The target is an XRE family transcriptional regulator from Chloroflexota, or possibly one domain of it.

Target sequence: MRARLTERETNDLVFELEERKYGRRFTSMELAQKANVSLDDVNRVENQIPIEDAQVVGRIARALGVRPELLRKIAGCEEMSNDELNQLHACLRQPEGEAAPECAQIGLG

Starting antibody Fv, with residues numbered sequentially along each chain: VH: EVQLQQSGAELVRPGALVKLSCKASGFDITDYEIHWVKQRPEQGLELIGWINTGLGTIIYDPKFQDKASITADTSSNTAYLQLSSLTSEDTAVYYCARNDGNTMGYWGQGTTLTVSS VL: DIKMTQSPSSMSASLGESVTITCKASRDVGYKVSWYQQKPWKSPKTLIYYTDKLADGVPSRFSGSGSGQDYSLTISSLESDDTATYYCLQYKYELPTFGSGTKLELK

Computed backbone of the complex, before any changes:
């Protein structure tokens, strides 16, 4: 697929990233605290609204264990190919910090 | 294992103040939102508000903002709901619940509060 | 404030039938809707979260659907144990809000 993710796919991936890194899903407020950003900033990711402040994008990406470039694709602000999506799902089964080299290349920590 | 143990039933007079407790075990209350829910006899669930001590955040439904005070004691791993200026409209079962990010997955057993003259 | 308009307020149904309960939000809640079952004198129990995901231990005859402002819970192959009151909850915004509830009785 060479299209942007749906809102549902974005939110599913955010939950998977939270489970991978923290062992559980968060409320939007909990993610905002972990990232040291506002609730509105997290809601922008969830609603697929671009965030102009690169520091905010970087903080959310770090909290989710991804590079900012991958976060933009997860948020549906840039296209994600079927190959990228399949690779991301395969990589999400690996613990953070010990990802195989191909997982780091797509932006997963 | 995760549990929320609430304090026992209360029978109080109008105008009084009561403080209900919700003791958590199996997890640290600083890591989760603890929600308080009111249910009047034969009526629905109403969210009063919630606290996340790790965030330093307390949120109230506006209709309870002058009625309820939500606090927590992290050293005893206990959340509290204080209700003031009690009237018969405050007669209800009060629940505490832990929000697991998508759902209130763990609930206390409820505390029955009866306000009777 | 986000209002959740739940309908019907009560219903009766026979064993083996299917029923659908609806919730309409006053604003888009972005799939962040959960459903709870409450039996008399018991604490509520989660059935469904994030529109259509079953909570652990919940049988697949419970299903959810919806998007935007419109959400539903469907209970198929009704059993006597399904007699309960059902509530939707939106949790998109900082203050979650419950629907008014649907009391389901089996004939």
């Amino acid at each position: 697929m060479r299209a942007r993710l749906t809102e549902r796919e974005t939110n599913d991936l955010v939950f998977e990233l939270e489970e991978r890194k923290y062992g559980r899903r968060f409320t939007s407020m909990e993610l905002a605290q972990k990232a040291n950003v506002s609730l509105d900033d997290v809601n922008r990711v969830e609603n697929q609204i671009p965030i102009e402040d690169a520091q905010v994008v970087g903080r959310i990406a770090r909290a989710l264990g991804v590079r900012p470039e991958l976060l933009r694709k997860i948020a549906g602000c840039e296209e994600m190919s079927n190959d990228e999506l399949n690779q991301l799902h395969a990589c999400l089964r690996q613990p953070e910090g010990e990802a195989a080299p191909e997982c780091a290349q797509i932006g997963l920590g | 294992e995760v549990q929320l143990q609430q304090s026992g039933a209360e029978l109080v007079r109008p105008g009084a103040l009561v403080k209900l407790s919700c003791k958590a075990s199996g997890f640290d209350i600083t890591d989760y939102e603890i929600h308080w829910v009111k249910q009047r006899p034969e009526q629905g669930l109403e969210l009063i508000g919630w606290i996340n001590t790790g965030l330093g955040t307390i949120i109230y439904d506006p209709k309870f903002q002058d009625k309820a005070s939500i606090t927590a004691d992290t050293s005893s791993n206990t959340a509290y709901l204080q209700l003031s200026s009690l009237t018969s409209e405050d007669t209800a079962v009060y629940y505490c619940a832990r929000n697991d990010g998508n759902t209130m997955g763990y609930w206390g057993q409820g505390t029955t509060l009866t306000v009777s003259s | 404030d986000i209002k959740m308009t739940q309908s019907p307020s009560s219903m009766s149904a026979s064993l083996g039938e299917s029923v659908t309960i609806t919730c309409k939000a006053s604003r888009d809640v972005g799939y962040k809707v959960s459903w709870y079952q409450q039996k008399p004198w018991k604490s509520p129990k989660t059935l469904i979260y994030y529109t259509d995901k079953l909570a652990d231990g919940v049988p697949s005859r419970f299903s959810g659907s919806g998007s935007g402002q419109d959400y539903s819970l469907t209970i198929s192959s009704l059993e006597s144990d399904d007699t309960a009151t059902y509530y939707c909850l939106q949790y998109k915004y900082e203050l979650p809000t419950f629907g008014s509830g649907t009391k389901l009785e089996l004939k």

All structures and effects described here are computed from models of the binding interface, and none is measured.

The first variant carries heavy-chain Y32D in CDR-H1, where the tyrosine lies against target R24. It is predicted to bind much more weakly than the starting sequence, which remains the working design. No reliable binding arrangement emerges. Although aspartate complements the charge of arginine, it probably cannot replace the broad surface that the ring offers R24.

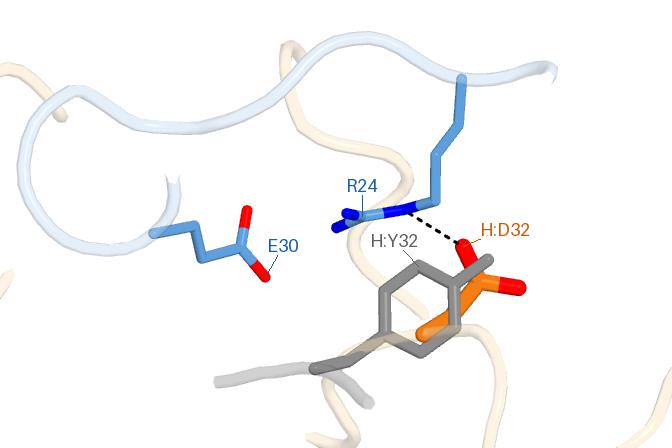
Heavy-chain Y32D is shown with target R24 and E30, with the old side chain in gray, the new one in orange and target residues in blue. The close-ups each come from a single predicted structure, whose polar contacts are dashed; the text goes by what most predictions agree on, which may be fewer bonds.

Light-chain D52N alters a CDR-L2 aspartate that forms a salt bridge with target R8. Predicted binding is much weaker, and the substitution is dropped. The model cannot place this variant with confidence. Asparagine keeps the shape of aspartate but removes its charge, so the lost attraction to R8 is a likely contributor.

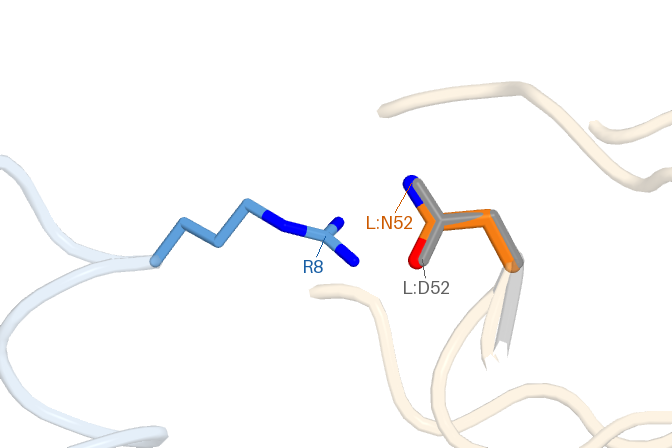
Light-chain D52N is shown with target R8, with the variant laid onto the earlier design's pose.

The next variant combines heavy-chain D31R and L55M. D31 hydrogen-bonds through the backbone to target R24, and L55 in CDR-H2 rests against target Q33. The pair is predicted to bind about as tightly as the working design and is not adopted. R31 keeps the backbone bond, while M55 touches target E30 as well as Q33. A backbone interaction depends little on the side chain, which may explain why the charge reversal is tolerated.

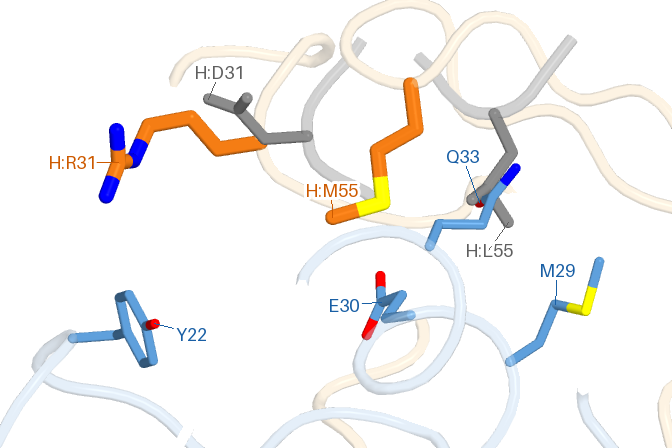
Heavy-chain L55M and D31R are shown with target Y22, M29, E30 and Q33.

Heavy-chain G101N adds a side chain in CDR-H3, where the glycine grazes the target loop at R25, F26 and T27. This variant is predicted to bind far more weakly and is set aside. It yields no dependable model of the complex. There may be no room for a side chain so near the target loop, or CDR-H3 may need a backbone conformation that glycine adopts most easily.

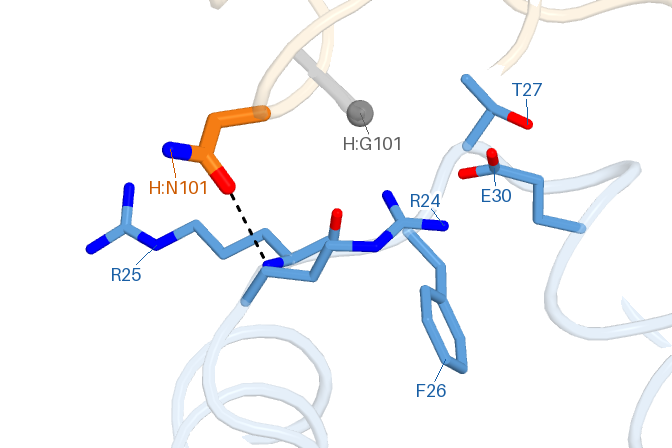
Heavy-chain G101N is shown with target R24, R25, F26, T27 and E30.

Heavy-chain N99H, also in CDR-H3, replaces an asparagine in marginal contact with target T27. The variant is predicted to bind much more tightly and becomes the working design. H99 itself still only brushes T27, and the contact changes appear in the light chain. Light-chain Y50 gains hydrogen bonds to target R8 and the backbone of target D12, light-chain K32 meets target F15, and light-chain K53 loses its salt bridge with D12. The histidine may act indirectly, by shaping CDR-H3 or the way the two chains sit together.

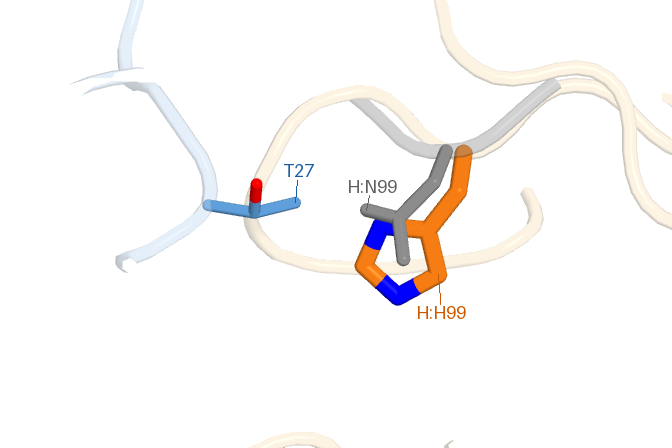
Heavy-chain N99H is shown with target T27.

Heavy-chain W50M and light-chain Y50M together replace two aromatic residues. The tryptophan covers target M29, while the tyrosine lies along target R8, N11, D12 and F15 and hydrogen-bonds to R8 and D12. A large drop in predicted binding follows, and neither substitution is kept. Heavy-chain M50 makes no lasting contact, and light-chain M50 retains only a backbone bond to R8 and contact with N11. Light-chain K53 regains its salt bridge with D12 and light-chain K92 touches target N43, but heavy-chain E33 loses packing against target T27. Flexible methionines probably cover these surfaces less well than rings, although the two effects cannot be separated.

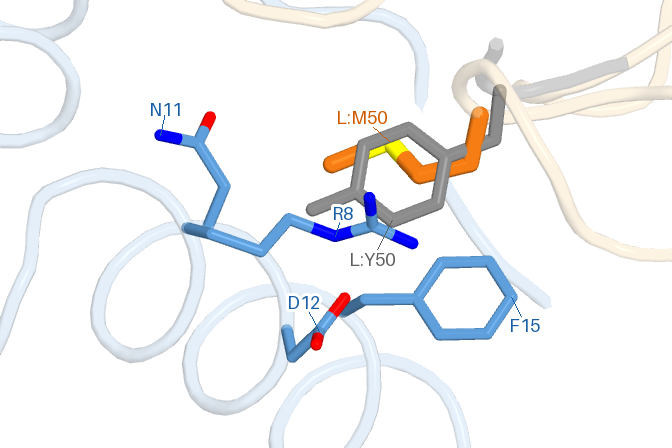
Light-chain Y50M is shown with target R8, N11, D12 and F15.

Light-chain Y93R changes a CDR-L3 tyrosine that lightly touches target L39 and N43. The variant is expected to bind much more weakly, so the tyrosine stays. R93 finds no stable partner on the target. Elsewhere, heavy-chain E33 loses packing against target T27, and the hydrogen bonds from heavy-chain N52 to target E30 and from light-chain Y50 to target R8 disappear. These scattered losses suggest that Y93 supports the shape of the binding site.

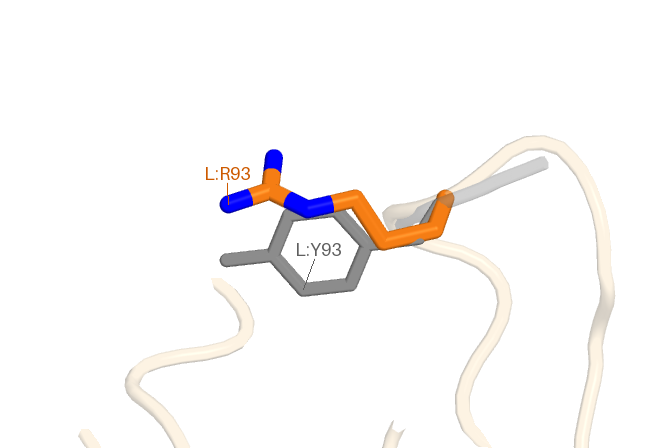
Light-chain Y93R is shown with the old binder laid onto the new pose and no target residue near enough to draw.

Heavy-chain T30S is paired with light-chain E94K. T30 has no consistent contact with the target, and E94 in CDR-L3 only skims target M29 and L39. Predicted binding is weaker, and the working design is unchanged. S30 also stays clear of the target, while K94 settles against M29 and light-chain Y50 loses a hydrogen bond to target R8. That loss may outweigh the added contact, but it cannot be assigned to either substitution.

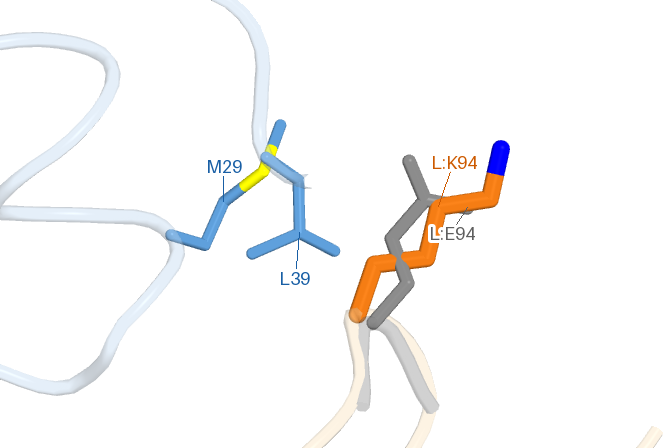
Light-chain E94K is shown with target M29 and L39.

Light-chain Y50F removes only the hydroxyl from the tyrosine that hydrogen-bonds to target R8 and D12 and contacts target N11 and F15. The variant is predicted to bind far more weakly and is discarded. F50 still lies against R8, N11 and F15 and has a backbone bond to R8, but it no longer engages D12. Light-chain K53 pairs with D12 instead, and light-chain K32 loses contact with F15. The ring alone appears insufficient, which points to the hydroxyl's hydrogen bonding as an important part of this site.

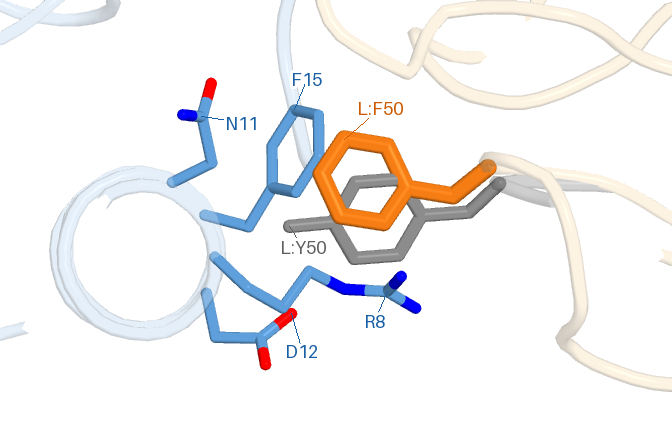
Light-chain Y50F is shown with target R8, N11, D12 and F15.

Light-chain Y50N and E94D shorten both the tyrosine spanning target R8, N11, D12 and F15 and the glutamate near target M29 and L39. Together they are predicted to weaken binding greatly and are not carried forward. The model finds no convincing placement on the target. Asparagine can hydrogen-bond but probably lacks the reach to engage D12 and F15 as tyrosine does, and E94D may also contribute.

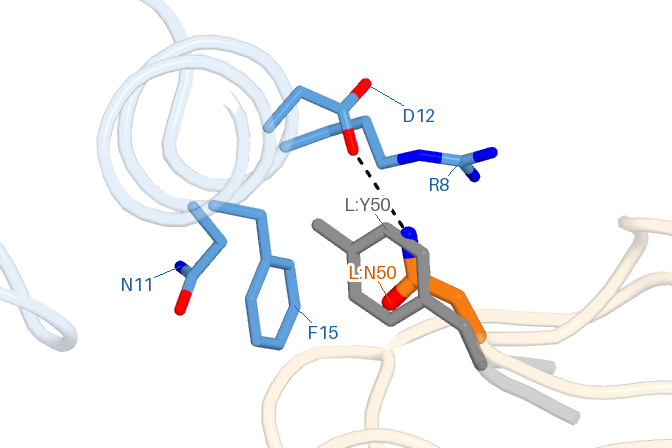
Light-chain Y50N is shown with target R8, N11, D12 and F15.

In CDR-L1, light-chain Y31I replaces a tyrosine resting on target E7 and R8. The prediction is for much weaker binding, and the working design stands. I31 touches E7, R8 and also target N11, but the antibody adopts a different pose. A branched aliphatic side chain probably fits along the long side chains of E7 and R8 less well than a flat ring does.

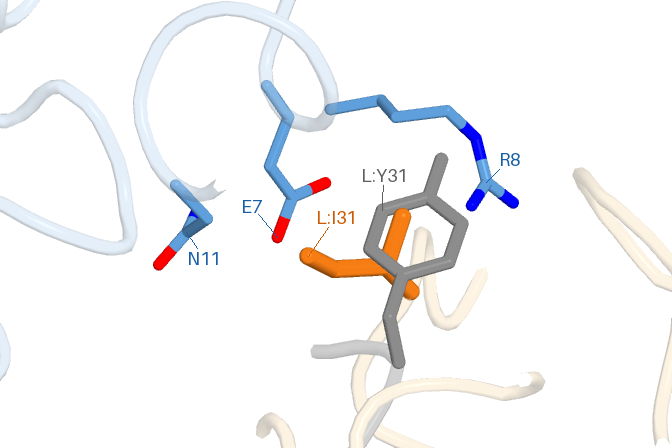
Light-chain Y31I is shown with target E7, R8 and N11.

Light-chain K53R is combined with light-chain E94P. K53 in CDR-L2 sits near the like-charged target R8, and E94 makes glancing contact with target M29 and L39. This variant is predicted to bind much more weakly and is not retained. R53 forms a salt bridge with target D12 and touches target F15 and R25, but its charge lies close to both R8 and R25. P94 has no persistent contact. The pose shifts, with light-chain K92 gaining a salt bridge to target E7 and heavy-chain D31 and Y32 losing target R24. Charge repulsion or a proline-constrained CDR-L3 could each be responsible.

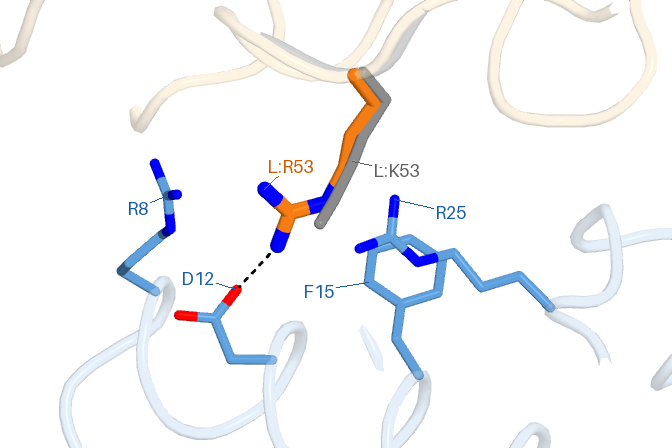
Light-chain K53R is shown with target R8, D12, F15 and R25, with the old binder laid onto the new pose.

Light-chain Y31F takes the hydroxyl off the ring that lies against target E7 and R8. The variant is predicted to bind more tightly and becomes the working design. F31 touches the same residues, so the contacts do not explain the gain. Taken with the isoleucine result, this suggests that the position needs an aromatic ring but can do without the hydroxyl.

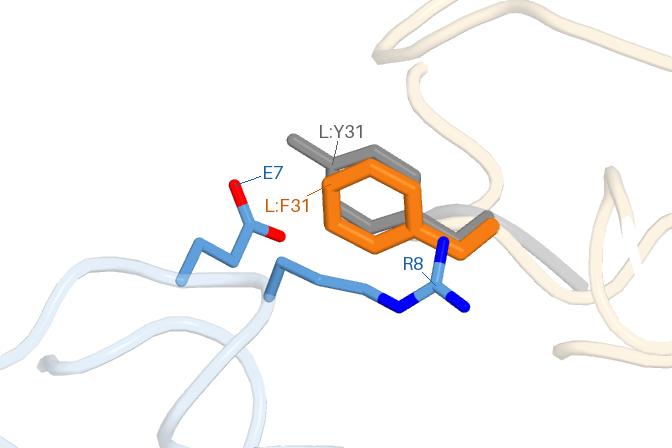
Light-chain Y31F is shown with target E7 and R8.

Heavy-chain Y32E and G101H alter the tyrosine against target R24 and the glycine that skirts target F15, R25, F26 and T27. Predicted binding falls sharply, and both substitutions are dropped. No trustworthy complex is obtained. Their effects are not separable here, but the result agrees with the earlier single substitutions, in which an acid at position 32 and a side chain at position 101 were each poorly tolerated.

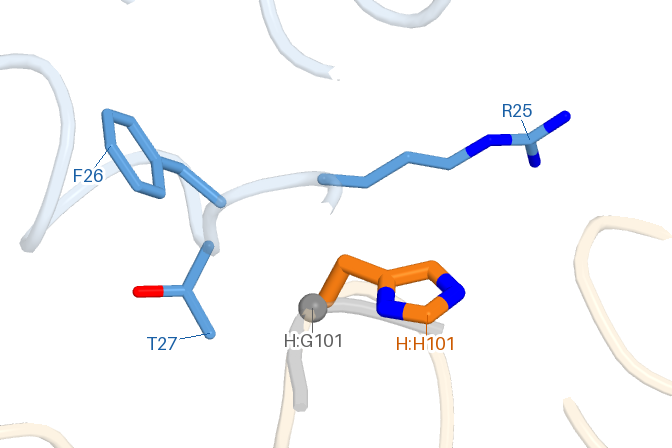
Heavy-chain G101H is shown with target R25, F26 and T27.

Heavy-chain N102D is paired with light-chain Y49L. In the working design, N102 in CDR-H3 touches and hydrogen-bonds to target R25, which the framework residue Y49 only grazes. The pair is predicted to bind more tightly, and the working design takes on both substitutions. D102 forms a salt bridge with R25 and lies against both R25 and target F15, while L49 stays in marginal contact with R25. Heavy-chain H99 now rests against target T27, and light-chain K32 loses its hydrogen bond to target S28. The new charge pair is a plausible source of the gain, but neither substitution is tested alone.

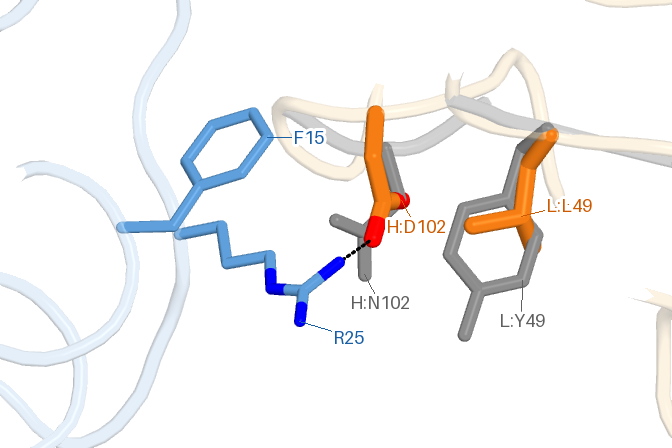
Heavy-chain N102D and light-chain Y49L are shown with target F15 and R25.

Light-chain F31Y restores the hydroxyl to the ring beside target E7 and R8. Predicted binding is essentially unchanged, and the working design keeps phenylalanine. Y31 makes the same contacts. The earlier advantage of phenylalanine therefore seems modest or dependent on the rest of the sequence, with either ring suiting this surface.

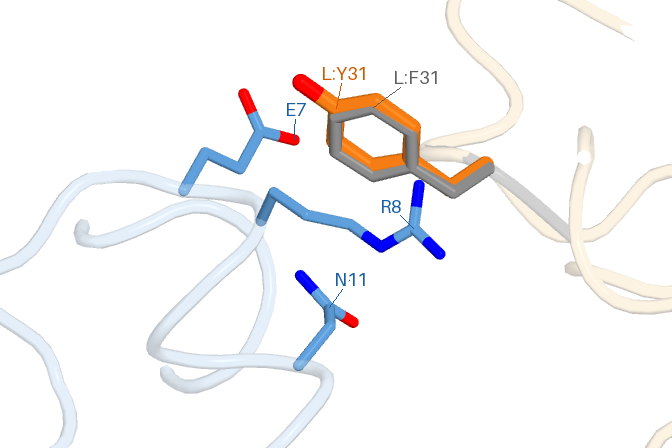
Light-chain F31Y is shown with target E7, R8 and N11.

Light-chain Y50K puts a positive charge in place of the tyrosine that bonds to target R8 and D12 and lies along target N11 and F15. The variant is predicted to bind more weakly and is not adopted. K50 forms a salt bridge with D12, touches F15 and has a backbone bond to R8, but it loses N11 and brings like charge near R8. Keeping a direct link to D12 may explain why the loss is smaller than for the other variants at this position, although they are tested in an earlier background.

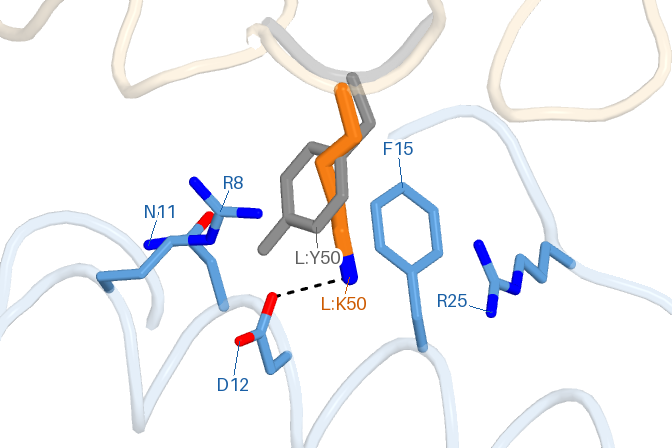
Light-chain Y50K is shown with target R8, N11, D12, F15 and R25.

Light-chain D52G and K53R change the aspartate paired with target R8 and the neighboring lysine, whose like charge also sits near R8. Weaker binding is predicted, and the working design is retained. G52 makes no sustained contact, R53 lies near the positive target R25, and light-chain K32 regains its hydrogen bond to target S28. The missing salt bridge and the repulsion may both contribute. The loss is milder than with D52N, so the salt bridge alone may not account for that earlier result.

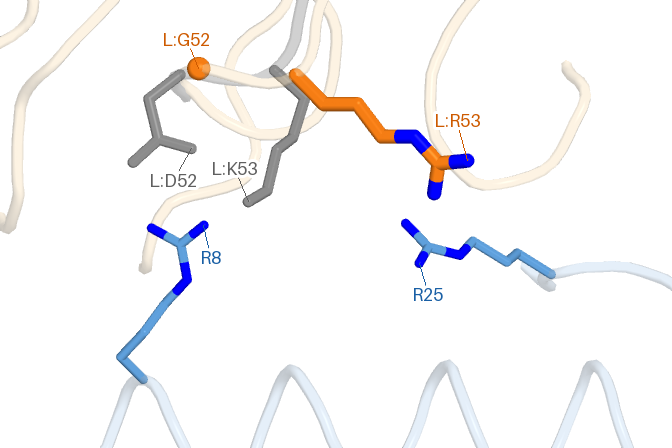
Light-chain K53R and D52G are shown with target R8 and R25.

The best design overall carries heavy-chain N99H and N102D with light-chain Y31F and Y49L. It is predicted to bind much more tightly than the starting antibody, and its interface is modelled with confidence.

Final sequence: VH: EVQLQQSGAELVRPGALVKLSCKASGFDITDYEIHWVKQRPEQGLELIGWINTGLGTIIYDPKFQDKASITADTSSNTAYLQLSSLTSEDTAVYYCARHDGDTMGYWGQGTTLTVSS VL: DIKMTQSPSSMSASLGESVTITCKASRDVGFKVSWYQQKPWKSPKTLILYTDKLADGVPSRFSGSGSGQDYSLTISSLESDDTATYYCLQYKYELPTFGSGTKLELK

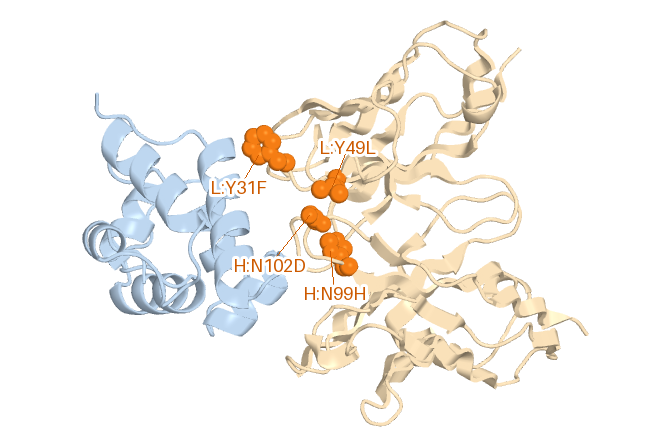
The final complex is shown with the target in pale blue, the binder in pale orange and the side chains that differ from the start as orange spheres.

On the target helix bearing E7, R8, N11, D12 and F15, the predictions favor tyrosine at light-chain 50, where it supplies both a ring and hydrogen bonds. They also favor phenylalanine or tyrosine at light-chain 31 and aspartate at light-chain 52, facing R8. Along the target loop from R24 to T27, the preferred heavy-chain residues are tyrosine at 32, histidine at 99 and glycine at 101. Aspartate at heavy-chain 102, opposite R25, is favored in combination with light-chain L49. Light-chain Y93 appears worth keeping despite its slight contact. The modelled interface also includes heavy-chain W50 against target M29, heavy-chain CDR-H2 contacts with target E30 and Q33, and light-chain K32 and K92 paired with target E46, though none of these is tested alone.

The predictions argue against replacing the interface rings with acidic, aliphatic or flexible side chains, removing the light-chain Y50 hydroxyl, or adding bulk at heavy-chain 101. They also disfavor variants that remove negative charge or add positive side chains near target R8 and R25.